# Mutating a nanobody against a C-type lysozyme inhibitor domain-containing protein

Target, a C-type lysozyme inhibitor domain-containing protein from Gammaproteobacteria: MADEVTHTQYACDDSKTLDVVYIGDYAVIQQMDELIPMKRAVSGSGMRYVPLNKDYIYELWGKGSNMNLSTYDGKKNEDILSNCKP

Starting nanobody, numbered sequentially along the chain: EVQLVESGGGLVQPGGSLTLSCAASGFTVSSDPMAWYRQAPGKKRELVAYIRRSGITRYMDSVKGRFTISRDNAKNSVYLQMNSLRAEDTAVYYCAKFSEIESGDDYSYLIYWGQGTLVTVSS

This is the structural model for those sequences.
């Protein structure tokens, strides 16, 4: 019927926060004063979201309840927000 | 072969200004998102500013109003104008290029890095 819409605020490293709105297979994040729609993408394990517009550089990914916002390929050295927990 | 060469770093007093340059070769700077990152001693590398293919620019909160990213397609270069510099801006600054990798309906970016240029802000 209708997808569940949830908002989760994560506490991340360095006293930073990440807000995500989840809508079915979609998510919306806010970064650098923009709202960025993302879609669920293929992942080997855990979860992964990529922007709908390829002009954005972000990837949202995680395992269990732990999330990260990074620039891609899973190389953690380029994380933007790390160890984000609800 | 993709190459990114940063220059313009140096020692500057608080409140001062510097312009960083990133000369690119092997690709056209307007064809991919480009960014500046920085890494202070003992800290993780952090995204400072980026410019999208469209030309839209975005900045981390602590540098908004002080830093400006731009590109010059004729010189195939990306710049970071840094004004009102503070001690906490001391870091090695890296130019970055995002190369899209497609995988079916998904995509990712592979990041190419320059060598870095040191900015030291001290009195």
């Amino acid at each position: 019927m209708a997808d569940e819409v949830t908002h989760t605020q994560y506490a991340c490293d360095d006293s930073k926060t990440l807000d995500v709105v989840y809508i079915g297979d979609y998510a919306v994040i806010q970064q650098m004063d923009e709202l960025i729609p993302m879609k669920r993408a293929v992942s080997g394990s855990g979860m992964r979201y990529v922007p709908l517009n390829k002009d954005y550089i972000y990837e949202l990914w995680g395992k269990g309840s732990n999330m990260n916002l990074s620039t891609y390929d899973g190389k953690k050295n380029e994380d933007i927000l790390s160890n984000c927990k609800p | 072969e993709v190459q990114l060469v940063e220059s313009g770093g140096g020692l500057v007093q608080p409140g001062g200004s510097l312009t960083l340059s990133c000369a690119a070769s092997g690709f056209t700077v307007s064809s991919d998102p480009m960014a500046w990152y920085r890494q202070a001693p003992g800290k993780k590398r952090e995204l400072v500013a980026y410019i999208r293919r469209s030309g839209i620019t975005r900045y981390m909160d602590s540098v908004k109003g002080r830093f400006t990213i731009s590109r010059d397609n004729a010189k195939n270069s990306v710049y970071l104008q840094m004004n009102s510099l503070r001690a906490e801006d001391t870091a090695v600054y890296y130019c970055a290029k995002f190369s899209e990798i497609e995988s079916g309906d998904d995509y990712s970016y592979l990041i190419y890095w320059g060598q870095g240029t040191l900015v030291t802000v001290s009195s």

All structures and binding outcomes here are predictions, with no laboratory measurement behind them.

Trial 1. E100->L replaced a CDR3 glutamate that lay against target K54 and formed a salt bridge with it. Computed binding went up, and the variant became the template. The leucine only grazed target K54, so the contacts did not explain the gain, but the salt bridge appeared dispensable.

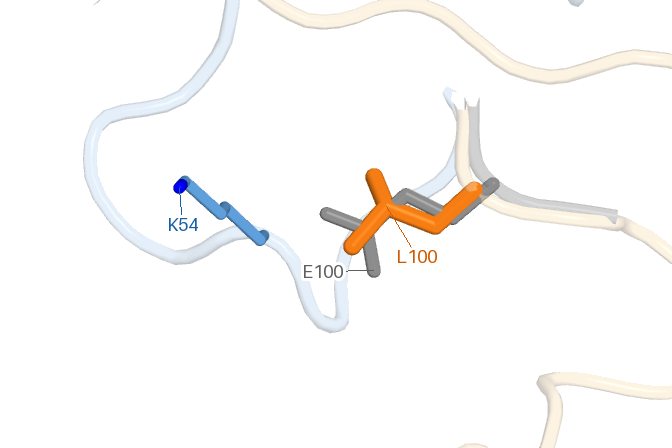
E100->L beside target K54, with the old side chain in gray, the new one in orange and the target in blue. Here and below, any dashes link polar atoms that lie close in one sampled model; the text follows the consensus of the predictions, so the two can differ.

Trial 2. R53->I + F98->H + Y109->L altered CDR2 and CDR3. Binder R53 had formed a salt bridge with target D55, F98 had rested on target I57 and T71, and Y109 had touched target I57 and hydrogen-bonded to the target K54 backbone. The variant ranked far better and became the template. I53 lay against target K54 and D55, keeping a backbone hydrogen bond to the latter; H98 retained the old partners; and L109 met target V50, P51 and E59. Binder S31 and P33 also gained contact with target K54, while E102 lost its salt bridge there. Better nonpolar packing may have helped, though no single mutation could be credited.

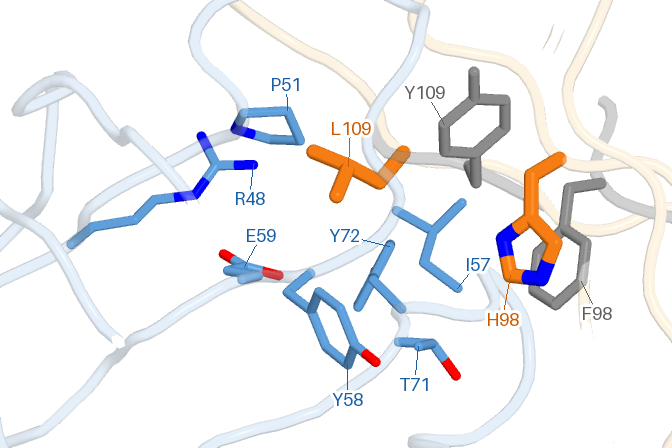
Y109->L and F98->H among target P51, I57, E59 and T71.

Trial 3. S31->H + R52->Y + L100->G involved all three CDRs. The S31 backbone had bonded to target K54, R52 had paired with target E34 and contacted target D55 and Y56, and L100 by now rested on target P51, N53 and K54. The variant was predicted to bind far worse and had no reliable bound structure. Losing the arginine's charge beside two acidic residues was one plausible cause.

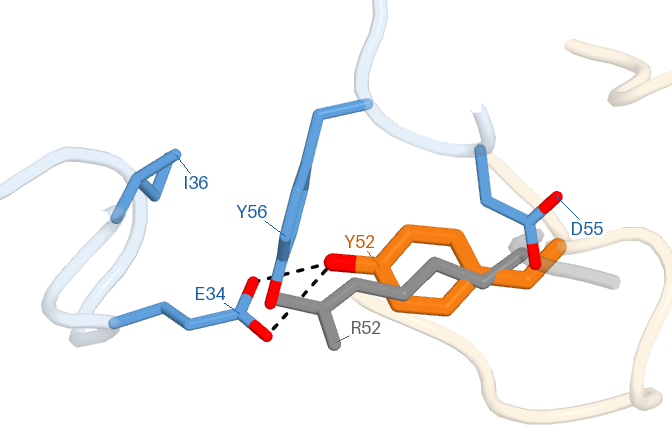
R52->Y near target E34, D55 and Y56.

Trial 4. P33->N exchanged a CDR1 proline nestled against target K54, D55 and I57. Computed binding fell sharply, and the nanobody could not be placed with confidence. Proline probably supplied a compact nonpolar surface and a backbone restraint that asparagine lacked.

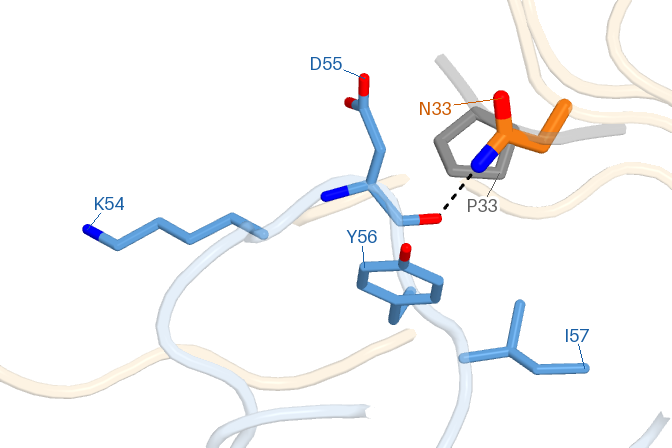
P33->N beside target K54, D55 and I57.

Trial 5. P33->D + I53->V + L109->V changed the same proline, the isoleucine on target K54 and D55, and the leucine on target V50, P51 and E59. This set ranked far worse, with no dependable model of the complex. Aspartate may have been repelled by target D55, and trial 4 had already suggested that losing the proline was costly.

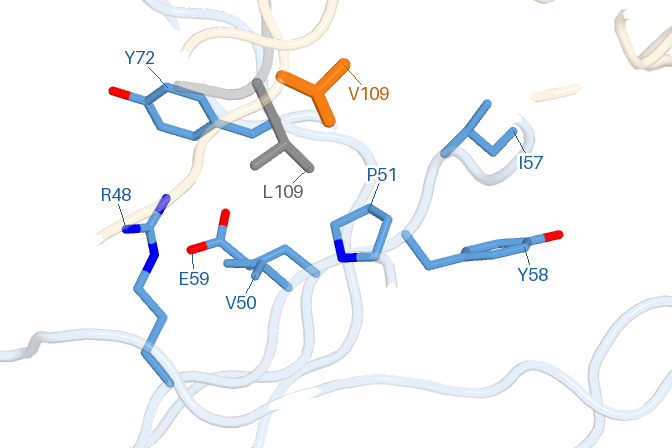
L109->V, overlaid on the template's pose, near target V50, P51 and E59.

Trial 6. L100->V + L109->R + I111->L changed three aliphatic CDR3 residues. L100 had touched target P51, N53 and K54; L109, target V50, P51 and E59; and I111, target T71 through D73. The variant underperformed in silico. V100 kept only target K54 and L111 only target Y72, while R109 bonded to the target backbone at K54 and Y56 and leaned on target I57 and Y72. The new hydrogen bonds apparently did not repay the lost packing.

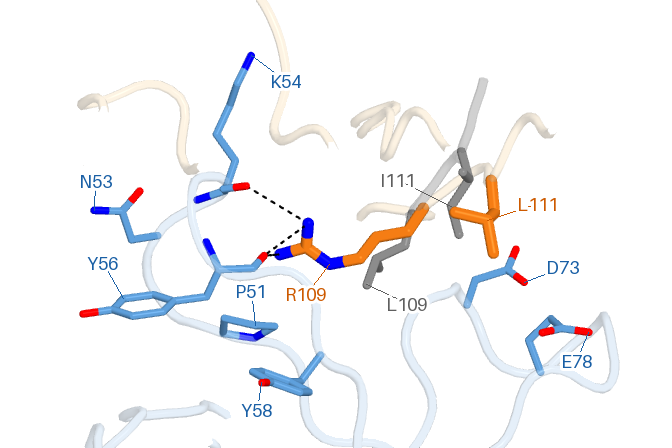
L109->R and I111->L with target K54, Y56 and D73.

Trial 7. In Y50->W + S54->N + L109->T, the tyrosine had covered target M32, I57 and Y58 and hydrogen-bonded to target E34. The serine had bonded to target D55, and the leucine had met target V50, P51 and E59. Computed binding went far down, leaving the bound arrangement uncertain. Tryptophan may have been too bulky for the site, although its effect was not isolated.

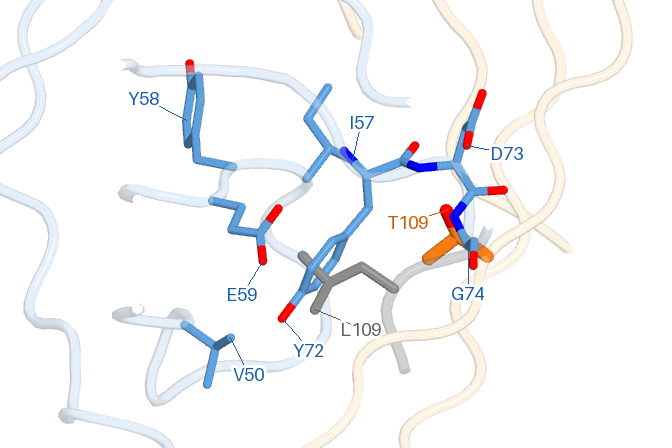
L109->T among target V50, E59 and Y72.

Trial 8. S31->T + R52->K + Y59->H replaced a serine whose backbone bonded to target K54, the arginine on target E34, D55 and Y56, and a tyrosine that brushed target M32. The result ranked worse. T31 and H59 behaved like their predecessors, and K52 kept the salt bridge to target E34 but lost the hydrogen bond to target Y56. This suggested that arginine's branched head offered more than charge.

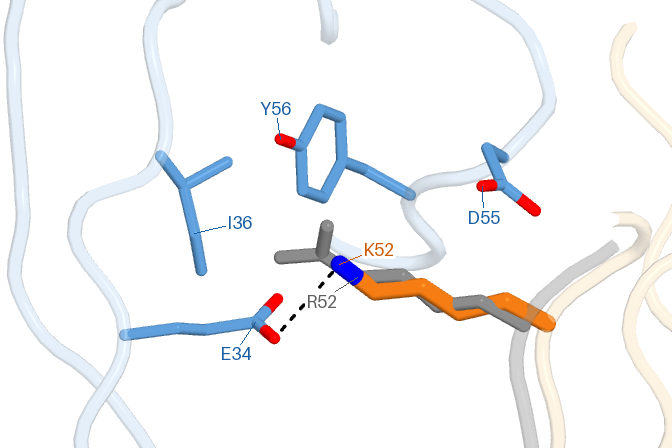
R52->K with target E34, D55 and Y56.

Trial 9. Y107->R replaced a CDR3 ring that lay across target K39, A41 and V50 and hydrogen-bonded to that lysine. The mutant was predicted to bind worse. R107 kept the target V50 contact and a backbone bond to target R48, but left target K39 and A41 and bonded to the target backbone at P51 and L52. A neutral aromatic probably suited this basic neighborhood better than another positive charge.

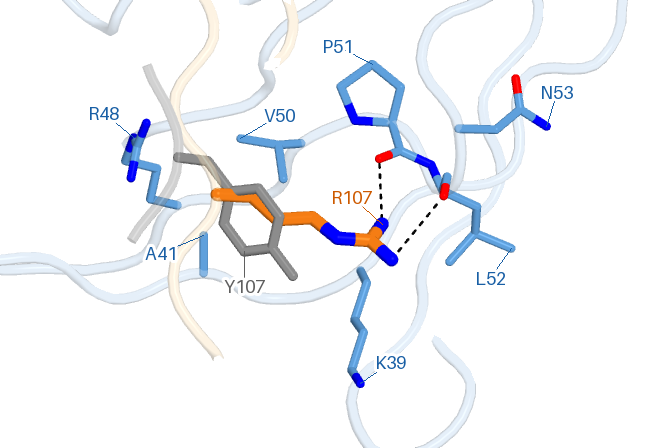
Y107->R among target K39, R48, V50 and L52.

Trial 10. I56->E changed a CDR2 residue at the edge of contact with target E34. It ranked far worse than the template. E56 found no lasting partner, and binder R58, L100 and Y107 each lost a contact, although D106 and L109 gained ones. Repulsion from target E34 may have shifted the interface, so even a marginal position seemed sensitive to charge.

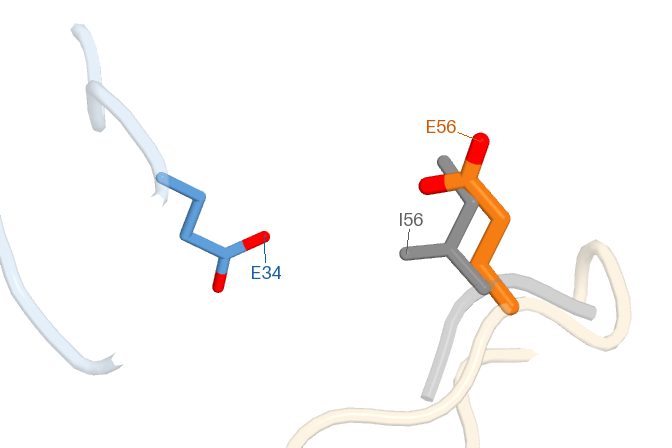
I56->E near target E34.

Trial 11. P33->W + R52->W + R58->D replaced the proline on target K54, D55 and I57 and both arginines paired with target E34; R58 had also contacted target M32. The variant underperformed badly in silico, and no convincing complex emerged. Crowding by the tryptophans and charge reversal beside target E34 were both plausible causes.

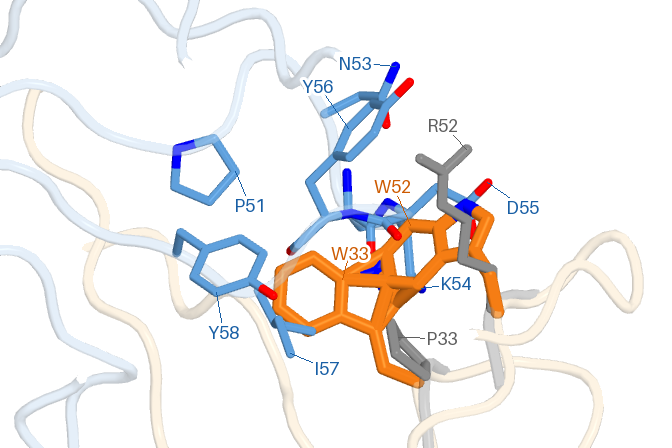
R52->W and P33->W, overlaid on the template's pose, near target K54, D55, Y56 and I57.

Trial 12. R52->K + L100->E + D106->K changed the arginine on target E34, D55 and Y56, the leucine on target P51, N53 and K54, and an aspartate that skimmed target V42. Computed binding dropped steeply. K52 again lacked the hydrogen bond to target Y56, E100 touched only target K54, and K106 scarcely reached target D73. The result was consistent with trials 1 and 8, but each mutation's share remained unknown.

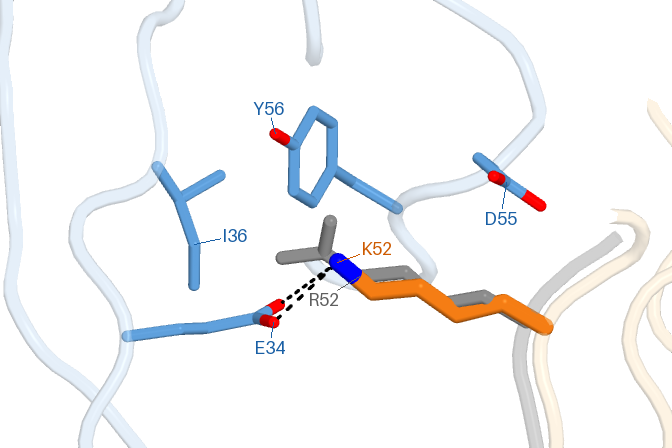
R52->K beside target E34, I36, D55 and Y56.

Trial 13. In S54->R + S99->E + L109->V, binder S54 had hydrogen-bonded to target D55, S99 had no regular partner, and L109 had rested on target V50, P51 and E59. The variant outperformed the template in silico and replaced it. R54 made a salt bridge and a backbone hydrogen bond with target D55. V109 lay against target E59 and Y72, its backbone bonding to target D73, while E99 stayed unengaged. The new charge pair, the backbone bonds or both may have driven the gain.

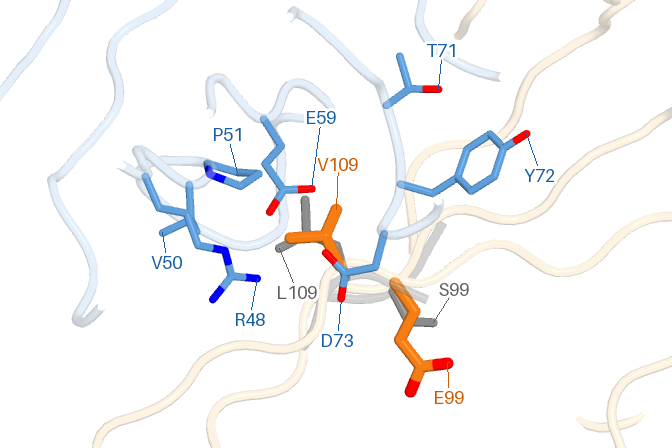
L109->V and S99->E with target E59, Y72 and D73.

Trial 14. P33->N was applied to the new template, where the proline still sat against target K54, D55 and I57. Once more it was predicted to bind far worse, without a trustworthy placement. The same result in two backgrounds strengthened the inference that proline's shape or rigidity mattered.

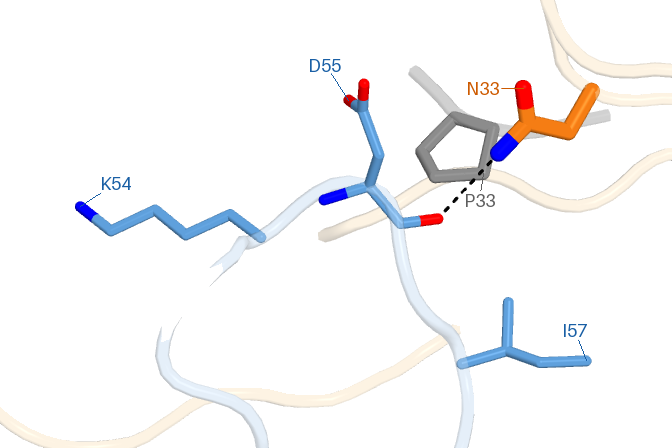
P33->N against target K54, D55 and I57.

Trial 15. R52->K + R58->K + Y59->R changed three CDR2 residues. R52 now bridged target E34 and D55, R58 paired with target E34 and touched target M32, and Y59 grazed that methionine. The combination ranked far worse. K52 kept the salt bridge to target E34 but lost the one to target D55 and all contact with target Y56. K58 kept its packing without a salt bridge, and R59 stayed peripheral. Lysine seemed unable to reproduce arginine's network of bonds.

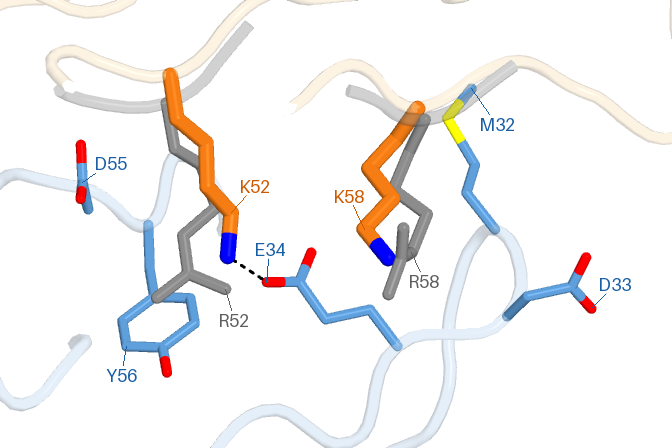
R52->K and R58->K near target M32, E34, D55 and Y56.

Trial 16. P33->Q + R52->N + I111->Y replaced the proline on target K54, D55 and I57, the arginine between target E34 and D55, and an isoleucine on target Y72. Computed binding went down by a wide margin, and the docking geometry was unresolved. Losing the proline and arginine could have sufficed, so little could be inferred about Y111.

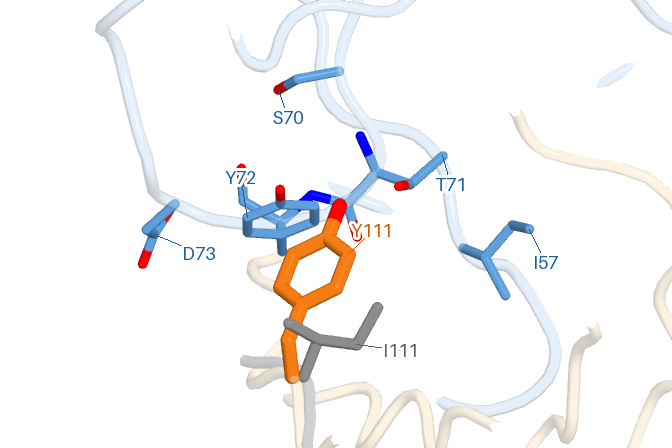
I111->Y, overlaid on the template's pose, near target T71, Y72 and D73.

Trial 17. I53->Y + R58->H + L100->D altered the isoleucine on target K54 and D55, the arginine on target M32 and E34, and the leucine on target P51, N53 and K54. The variant greatly underperformed in silico and gave no credible bound structure. Mostly neutral histidine probably paired poorly with target E34, and aspartate may have forfeited leucine's nonpolar packing.

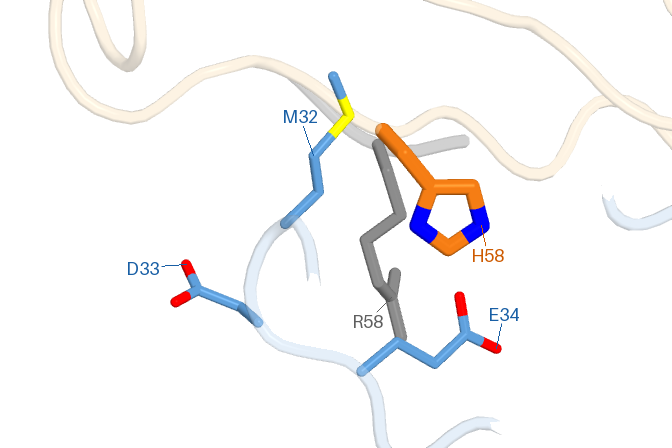
R58->H beside target M32, D33 and E34.

Trial 18. S31->D + Y50->W + R52->H changed a serine now only brushing target K54, the tyrosine over target M32, I57 and Y58, and the arginine bonded to target E34, D55 and Y56. It ranked far worse, and its position on the target was uncertain. A larger ring at binder position 50 and lost charge at 52 may together have disrupted the CDR2 contacts.

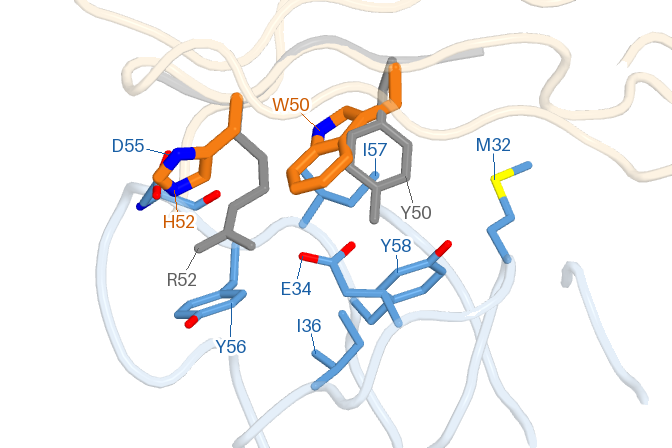
R52->H and Y50->W, overlaid on the template's pose, among target M32, E34, D55 and Y58.

The best design came from trial 13 and was predicted to bind far better than the start. It carried R53->I + S54->R + F98->H + S99->E + E100->L + Y109->V.

Final sequence: EVQLVESGGGLVQPGGSLTLSCAASGFTVSSDPMAWYRQAPGKKRELVAYIRIRGITRYMDSVKGRFTISRDNAKNSVYLQMNSLRAEDTAVYYCAKHELIESGDDYSVLIYWGQGTLVTVSS

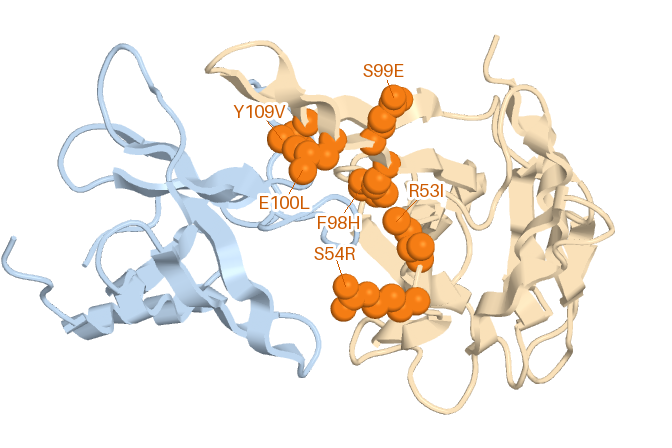
The whole final complex, with the target in pale blue, the binder in pale orange and side chains that differ from the start as orange spheres.

The predictions favored a binder that met the target's acidic E34 and D55 with arginines at positions 52, 54 and 58. Beside them, binder P33 fitted against target K54, D55 and I57, with I53 close by, and binder Y50 covered target M32, I57 and Y58. In CDR3, they favored leucine over glutamate at 100, near target P51 and K54, and tyrosine over arginine at 107, over target K39, A41 and V50. Histidine at 98, against target I57 and T71, and leucine or valine at 109 accompanied computed gains, though only in combination with other mutations.

Single mutations gave the clearest predicted warnings: avoid trading binder P33 for asparagine, placing an acid at 56 near target E34, or putting arginine at 107. Every variant that replaced binder Y50, R52 or R58 also ranked lower, even when lysine preserved an arginine's charge. Those mutations never came alone, but the predictions consistently favored keeping the tyrosine and both arginines.